# Shaping a nanobody against a YCII-related domain protein

The starting design is a 114-residue nanobody with no confidently predicted way of sitting on its target, a YCII-related domain protein from unclassified Syntrophaceae. Every structure and outcome here comes from computer prediction, not from laboratory measurement.

Target sequence: MVIITSRYTKPLEVIDSLLAEHRAFLAEHYRQSKFIVSGPQNPRVGGAILATVGIDEAREIMKKDPFTVHGAAEYSFIEFTPGSHDPRFACFLK

Starting nanobody: DVQLQESGGGLVQAGGSLRLSCAASGSLDDFGMLGWWRQAPGKEREFVARILRDGSTLLADSVKGRFTISIDSAENTLALQMNRLKPEDTAVYYCFAFITRFYWGQGTQVTVSS

Structure prediction before any mutation:
């Protein structure tokens, strides 16, 4: 399981102009059960994604993100093995 | 908006079988995950089973070997086959669908008598 975080490298106006394409990218990976949850950070300096895939696959997936393609964000990846979980999270496990 | 409707619940004796079905107002192929949860009176709701688009399944330890989850693509229905039922399986069973948010059915009652 991977925690993916981003830092925006361009102004929010540029980020906002890419949101529709970014959301389409996210929707496809939700459809494939590769993403669990995503959203903007508070404060809005980047975003976060929780992914079911391994770190190498996560790196390859994020190369296709419109923010990456347009040089608007940089990504960091933390891979971990779920040790414990809330019972409501059970459906997202492997 | 997608509407989900469960059917196939009822009263059954311990050791018996039931098959639950879940019909959707839209195509089940639109979701990344489909599954079942249950809630017994006075208890927290409990994960039962889910199936992904690639056909991979996950079942709760309490039902492994007894329950099977499947999709009937021709009928556009999700199914839960429940075998060797026990009194502790007594609950309201809810189907769910997930893509970016959860969609839930209204539930169907399953009662297992000893």
């Amino acid at each position: 399981m991977v925690i993916i975080t981003s830092r925006y490298t361009k102004p929010l106006e540029v980020i906002d102009s890419l949101l529709a394409e970014h959301r389409a990218f996210l929707a496809e990976h939700y459809r494939q059960s590769k993403f669990i949850v995503s959203g903007p950070q508070n404060p809005r300096v980047g975003g976060a994604i929780l992914a079911t895939v391994g770190i190498d696959e996560a790196r390859e997936i994020m190369k296709k993100d419109p923010f990456t393609v347009h040089g608007a964000a940089e990504y960091s990846f933390i891979e971990f093995t779920p040790g414990s979980h809330d019972p409501r999270f059970a459906c997202f496990l492997k | 908006d997608v509407q989900l409707q469960e059917s196939g619940g009822g009263l059954v004796q311990a050791g018996g079988s039931l098959r639950l079905s879940c019909a959707a107002s839209g195509s089940l192929d639109d979701f990344g995950m489909l599954g079942w949860w249950r809630q017994a009176p006075g208890k927290e709701r409990e994960f039962v089973a889910r199936i992904l688009r690639d056909g991979s399944t996950l079942l709760a330890d309490s039902v492994k070997g007894r329950f099977t989850i499947s999709i009937d693509s021709a009928e556009n229905t999700l199914a839960l086959q429940m075998n060797r039922l026990k009194p502790e399986d007594t609950a309201v069973y809810y189907c769910f669908a997930f893509i970016t948010r959860f969609y839930w059915g209204q539930g169907t009652q399953v009662t297992v008598s000893s």

Numbering runs sequentially along each chain, not by an antibody scheme. Mutations are always in the nanobody, mostly in its binding loops (the CDRs). Each mutant is built on the running best, initially the starting design, and compared with it.

## 1. Asp30Thr/Gly32Arg

Both positions lie in CDR1, with no reliable contacts so far. Does Asp30Thr/Gly32Arg weaken the predicted interaction with the target?

Yes, it weakens it. The loop trades a negative charge for a positive one and loses a flexible glycine, but without a dependable pose the cause is unclear.

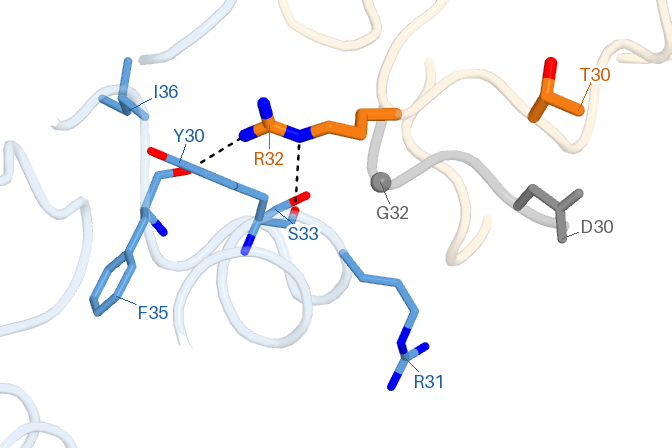
Gly32Arg and Asp30Thr near target Tyr30, Arg31 and Ser33, with old side chains gray, new ones orange and target residues blue. The close-ups each come from a single predicted structure, whose polar contacts are dashed; the text goes by what most predictions agree on, which may be fewer bonds.

## 2. Phe98Trp/Phe102Met

Neither CDR3 phenylalanine has a known partner yet. Does Phe98Trp/Phe102Met weaken or strengthen the modelled grip?

It weakens it. One ring grows and the other becomes a flexible chain, but the placement stays uncertain, so no contact explains the decline.

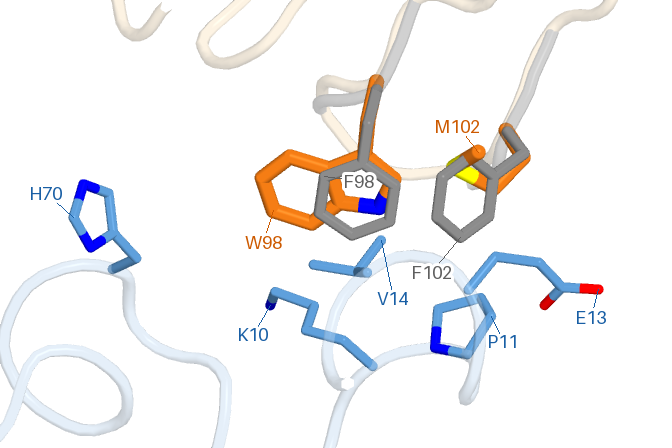
Phe98Trp and Phe102Met near target Lys10, Pro11, Val14 and His70, with the old binder overlaid on the new pose.

## 3. Arg53Lys/Thr100Asp

Arg53 in CDR2 and Thr100 in CDR3 have no established contacts. Is Arg53Lys/Thr100Asp an upgrade over the running best for predicted binding?

No, it is a downgrade. Keeping one positive charge and adding a negative one yields no settled pose, and neither mutation can be singled out.

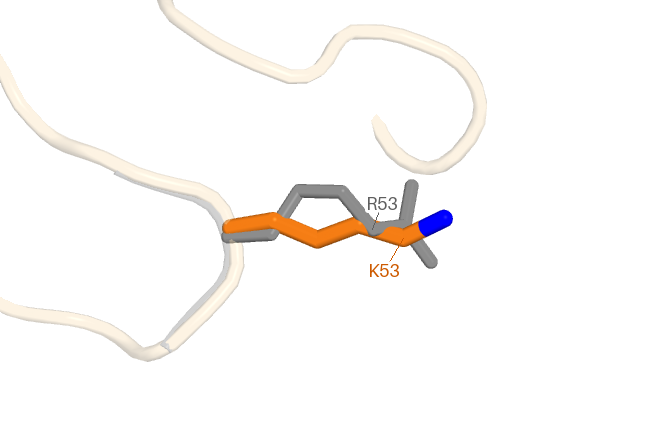
Arg53Lys, with the old binder overlaid on the new pose and no target residue near enough to draw.

## 4. Asp29Tyr/Leu58Tyr

Asp29 in CDR1 and Leu58 in CDR2 likewise lack assigned partners. Is Asp29Tyr/Leu58Tyr expected to loosen the interaction?

Yes, it loosens it. Tyrosine can both pack and hydrogen-bond, yet these rings find no reliable footing. The starting design remains the running best.

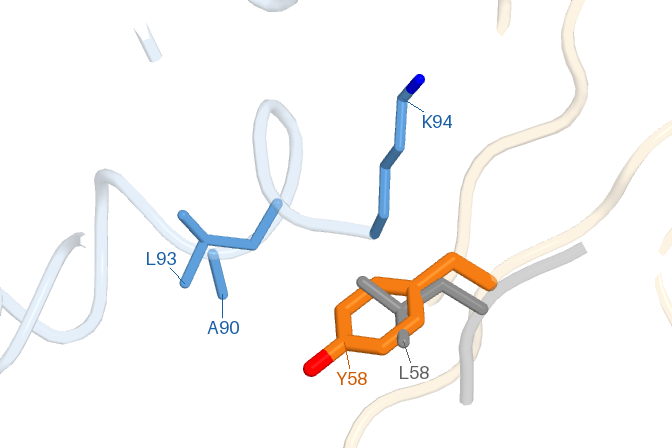
Leu58Tyr beside target Ala90, Leu93 and Lys94.

## 5. Asp30Gln/Ile99Thr

Asp30 in CDR1 and Ile99 in CDR3 have no dependable contacts. Which way does Asp30Gln/Ile99Thr move the predicted grip?

It strengthens it, and both mutations carry forward. A credible pose appears, with Gln30 grazing target Arg31 and Thr99 brushing target Ala27, Tyr30 and Arg31. Such light contacts hardly explain the gain, though a smaller, more polar residue at 99 may fit this partly polar edge more easily.

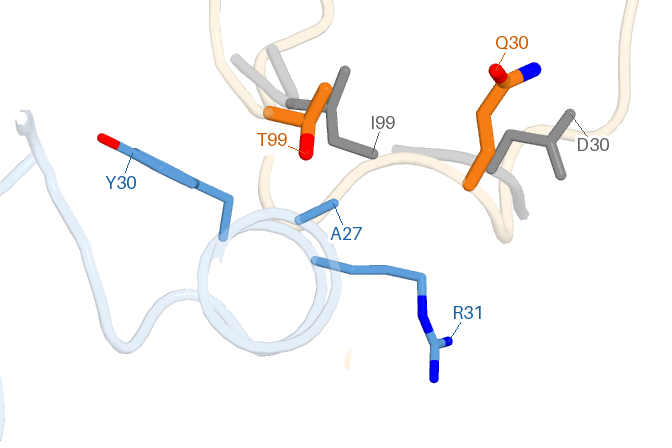
Ile99Thr and Asp30Gln beside target Ala27, Tyr30 and Arg31.

## 6. Arg50Phe/Arg53Ile

In CDR2, Arg50 hydrogen-bonds to the backbone of target Cys91 and Leu93 and packs against Cys91. Arg53 rests on target Arg31 despite their like charges. Does Arg50Phe/Arg53Ile improve on the running best in predicted binding?

No, it is a large downgrade, with no trustworthy pose. Phenylalanine cannot replace arginine's hydrogen bonds, a loss that may outweigh any relief from charge repulsion at 53.

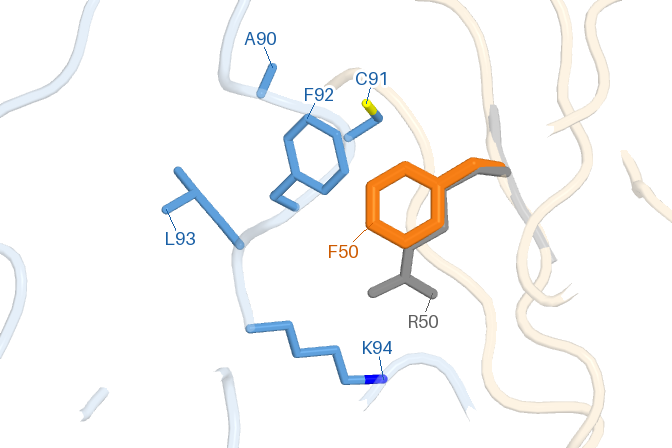
Arg50Phe near target Cys91, Phe92 and Leu93, with the mutant overlaid on the earlier pose.

## 7. Gln30Leu/Gly32Ile

In CDR1, Gln30 only skims target Arg31, while Gly32 makes a backbone hydrogen bond to target Ser33. Does Gln30Leu/Gly32Ile weaken the modelled interaction?

Yes, severely, and the placement becomes uncertain. Glycine allows close approaches and unusual backbone angles, so a branched side chain could disrupt that bond. Leu30 may also contribute.

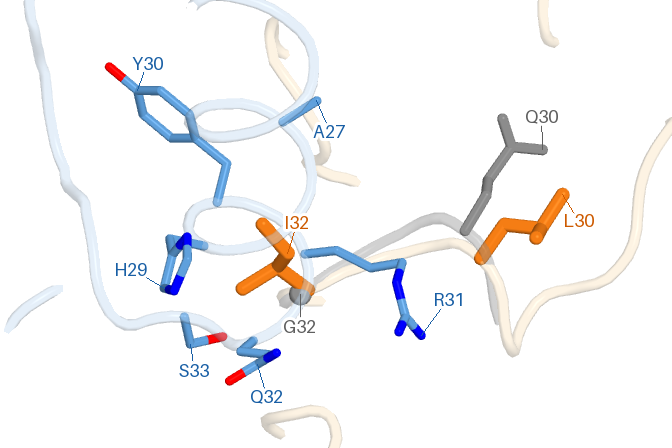
Gly32Ile and Gln30Leu near target Tyr30, Arg31 and Ser33, with the mutant overlaid on the earlier pose.

## 8. Thr99Ile/Thr100Arg

In CDR3, Thr99 lightly meets target Ala27, Tyr30 and Arg31, and Thr100 leans on target Tyr30. Does Thr99Ile/Thr100Arg tighten or loosen the computed hold?

It loosens it greatly, leaving no reliable pose. Isoleucine restores the starting bulk at 99, and arginine brings a long, positive side chain to the neighborhood of target Arg31. Either could be unwelcome.

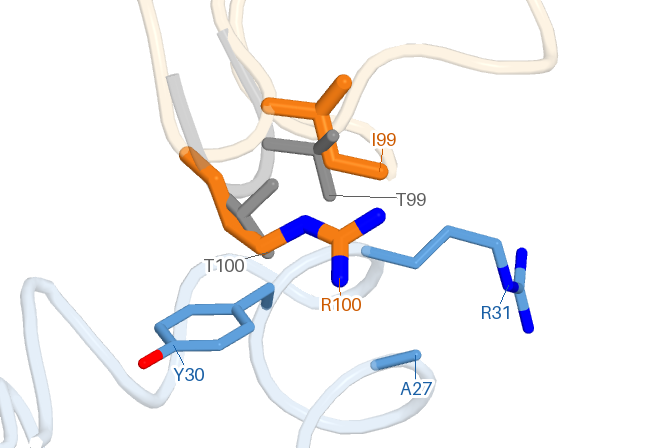
Thr100Arg and Thr99Ile beside target Ala27, Tyr30 and Arg31.

## 9. Phe98Leu/Thr99Trp

CDR3's Phe98 packs against target Phe92, while Thr99 brushes the target's Ala27, Tyr30 and Arg31. Is Phe98Leu/Thr99Trp a predicted step up for binding?

No, it is a long step down, and the pose is no longer credible. Leucine gives up ring-to-ring packing, and tryptophan may be too large for the edge that threonine occupies.

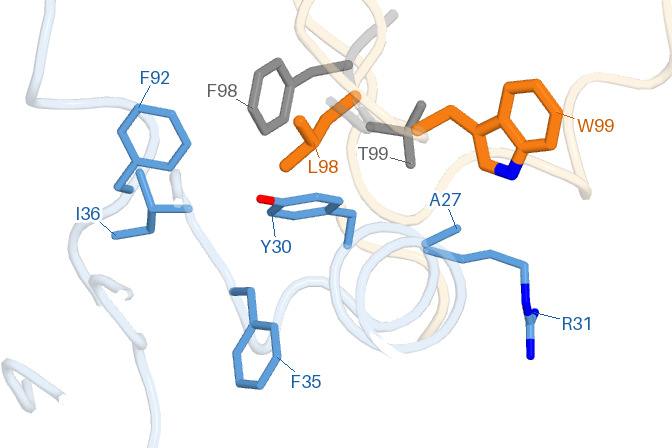
Phe98Leu and Thr99Trp near target Tyr30, Arg31, Ile36 and Phe92.

## 10. Phe31Trp/Met33Leu

In CDR1, Phe31 makes only glancing contact with target Arg31, and Met33 lies against target Cys91 and Phe92. Is Phe31Trp/Met33Leu predicted to weaken the interaction?

Yes, by a wide margin, with no settled pose. Branched leucine may fit the hydrophobic patch less well than methionine, or the larger ring at 31 may disturb the loop.

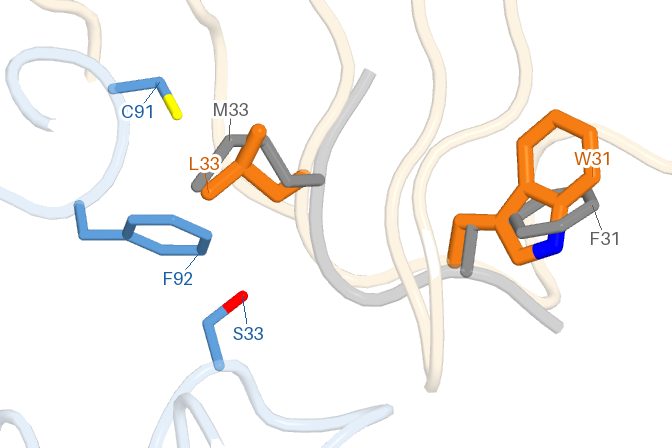
Met33Leu and Phe31Trp with target Ser33, Cys91 and Phe92.

## 11. Met33Phe/Leu58Lys

Met33 in CDR1 packs against target Cys91 and Phe92, and Leu58 in CDR2 against target Leu93. Does Met33Phe/Leu58Lys weaken or strengthen the expected grip?

It strengthens it, and this mutant becomes the running best. Phe33 rests on target Ser33 and Phe92. Lys58 packs along target Leu93 and Lys94 and hydrogen-bonds to the backbone of target Ala90, Leu93 and Lys94. The nanobody's Arg53 also shifts its packing from target Arg31 to Gln32 and gains a backbone hydrogen bond to target Ser33.

Lysine plausibly keeps leucine's greasy contact while adding an amino group suited to carbonyl oxygens at a helix end. The new aromatic packing may help too, and the credit cannot be divided.

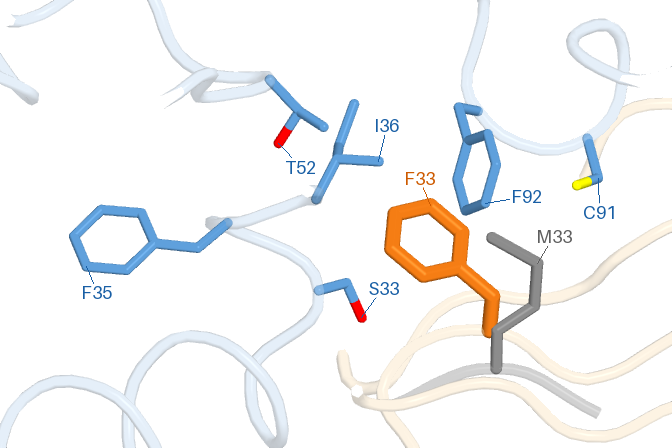
Met33Phe among target Ser33, Ile36, Cys91 and Phe92.

## 12. Phe33Ile/Phe98Val

Phe33 in CDR1 contacts target Ser33 and Phe92, while Phe98 in CDR3 contacts target Ile36 and Phe92. Is Phe33Ile/Phe98Val an upgrade in modelled binding?

No, it is a steep downgrade, and the pose becomes unreliable. Both replacements are hydrophobic but shorter, so they probably leave gaps around target Phe92.

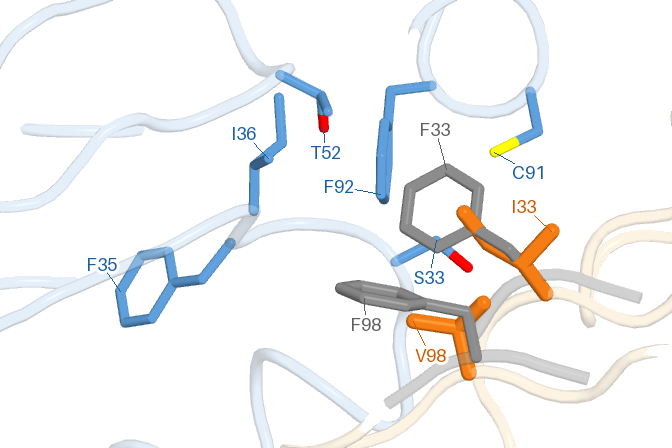
Phe33Ile and Phe98Val near target Ser33, Ile36 and Phe92.

## 13. Gly32Leu/Phe102Met

Gly32 in CDR1 makes its backbone hydrogen bond to target Ser33, and Phe102 in CDR3 covers target Cys91 and Phe92. Does Gly32Leu/Phe102Met erode the predicted interaction?

Yes, heavily, and no convincing pose remains. Crowding at 32 would fit the earlier glycine replacements, but losing the ring at 102 is also a plausible cause.

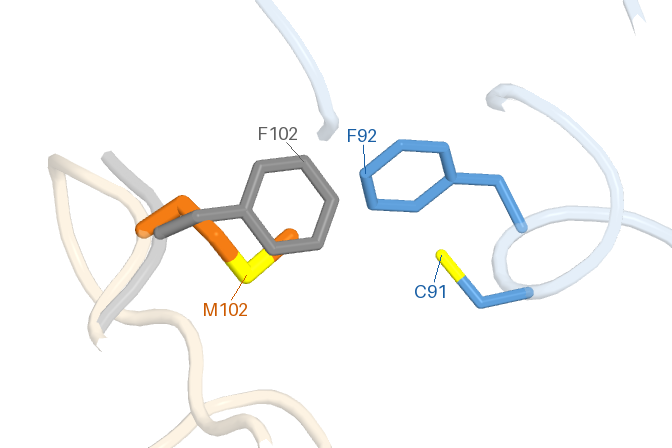
Phe102Met beside target Cys91 and Phe92, with the mutant overlaid on the earlier pose.

## 14. Thr99Ser/Thr100Asp

In CDR3, Thr99 now grazes target Tyr30, Arg31 and Ile36, and Thr100 packs against target Tyr30. What does Thr99Ser/Thr100Asp do to the computed grip?

It strengthens it, and both mutations are kept. Ser99 brushes target Tyr30 and Phe35, and Asp100 still leans on target Tyr30. The nanobody's Phe33 gains packing against target Cys91, while its Arg53 loses the backbone bond to target Ser33.

Serine may ease the fit, and aspartate may suit the positive charge of target Arg31, although no salt bridge appears. Thr100Asp also featured in the unsuccessful third mutant, so its value may depend on context.

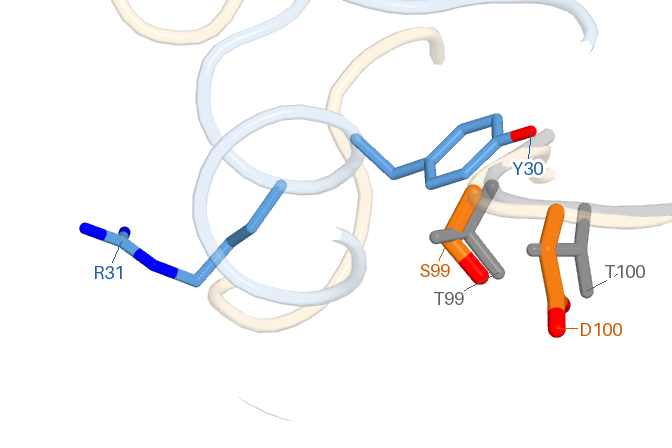
Thr99Ser and Thr100Asp beside target Tyr30 and Arg31.

## 15. Gln30Arg/Phe98Leu

Gln30 in CDR1 just reaches target Arg31, and Phe98 in CDR3 sits on target Ile36 and Phe92. Does Gln30Arg/Phe98Leu beat the running best for predicted binding?

No, it falls far behind, without a dependable pose. Arg30 could repel target Arg31, while leucine again removes a ring from the hydrophobic patch.

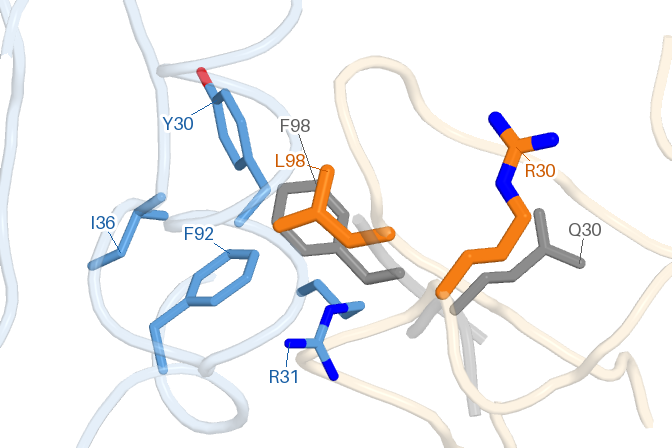
Phe98Leu and Gln30Arg near target Arg31, Ile36 and Phe92.

## 16. Phe96Arg/Phe98Leu

In CDR3, Phe96 packs against target Cys91, and Phe98 against target Ile36 and Phe92. Is Phe96Arg/Phe98Leu expected to weaken the interaction?

Yes, drastically, and the placement is again uncertain. The likely costs are lost aromatic packing and a charge introduced into hydrophobic surroundings.

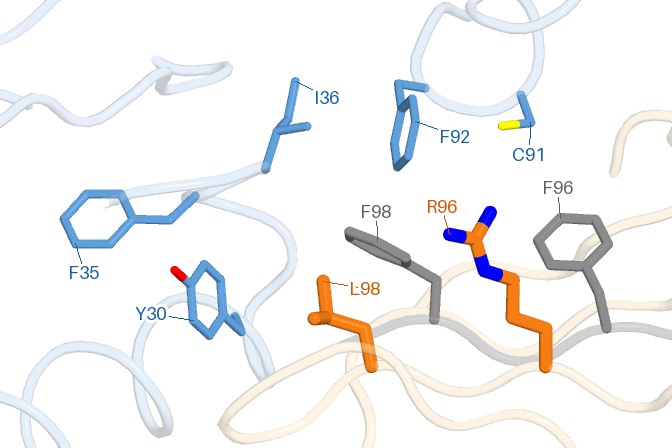
Phe98Leu and Phe96Arg near target Ile36, Cys91 and Phe92.

## 17. Gln30Asp/Leu52Val

Gln30 in CDR1 skims target Arg31, and Leu52 in CDR2 rests on target Ser33. Does Gln30Asp/Leu52Val slacken or strengthen the modelled grip?

It strengthens it, and both mutations are kept. Asp30 still only grazes target Arg31, Val52 keeps the contact with target Ser33, and the nanobody's Arg53 regains its backbone hydrogen bond to that serine. Valine may let CDR2 settle closer, and aspartate may complement the target's arginine. The return to Asp30 also shows that the pose does not require glutamine there.

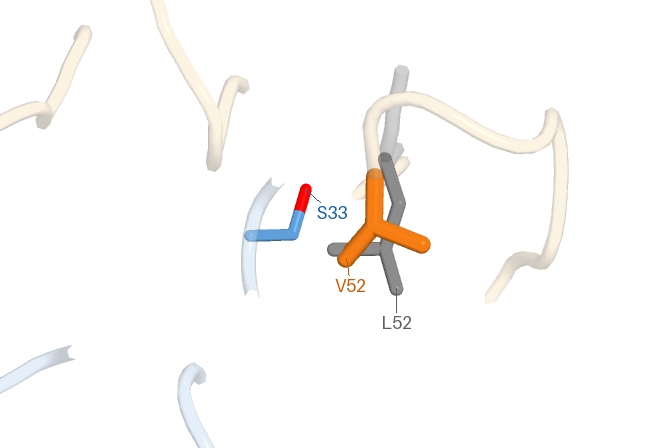
Leu52Val beside target Ser33.

## The best design

Mutant 17 is the best overall, with a confident interface and predicted binding far better than the start's. It differs from the start by Met33Phe/Leu52Val/Leu58Lys/Ile99Ser/Thr100Asp.

Final nanobody: DVQLQESGGGLVQAGGSLRLSCAASGSLDDFGFLGWWRQAPGKEREFVARIVRDGSTKLADSVKGRFTISIDSAENTLALQMNRLKPEDTAVYYCFAFSDRFYWGQGTQVTVSS

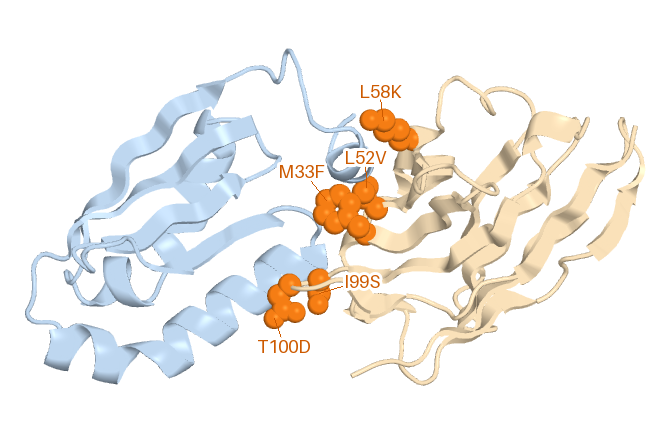
The whole final complex, with the target pale blue, the nanobody pale orange and side chains that differ from the start as orange spheres.

## What this target wants

Because mutations came in pairs, the preferences of individual positions are inferences.

The predictions favor an aromatic cluster over the target's helical Cys91 and Phe92 and the Ile36 of a nearby strand. Nanobody Phe33, Phe96, Phe98 and Phe102 supply it, flanked by framework Trp37 on target Arg88 and framework Phe47 on target Ala90 and Cys91.

They also favor long, positive hydrogen-bond donors for the target backbone where that helix ends. Nanobody Arg50 reaches target Cys91 and Leu93, and nanobody Lys58 reaches target Ala90 and Leu93.

Around target Ser33, the preferred nanobody has glycine at 32, a compact valine at 52 and Arg53, which packs on target Gln32 and is tolerated despite its closeness to target Arg31. Along target Tyr30 and Arg31, the predictions lean toward a small polar residue at nanobody position 99 and aspartate at 30 and 100.

On the same evidence, avoid replacing the cluster's phenylalanines, putting a bulky side chain at 32 or 99, removing the donor at 50, or adding arginine at 30 or 100, near the target's own Arg31.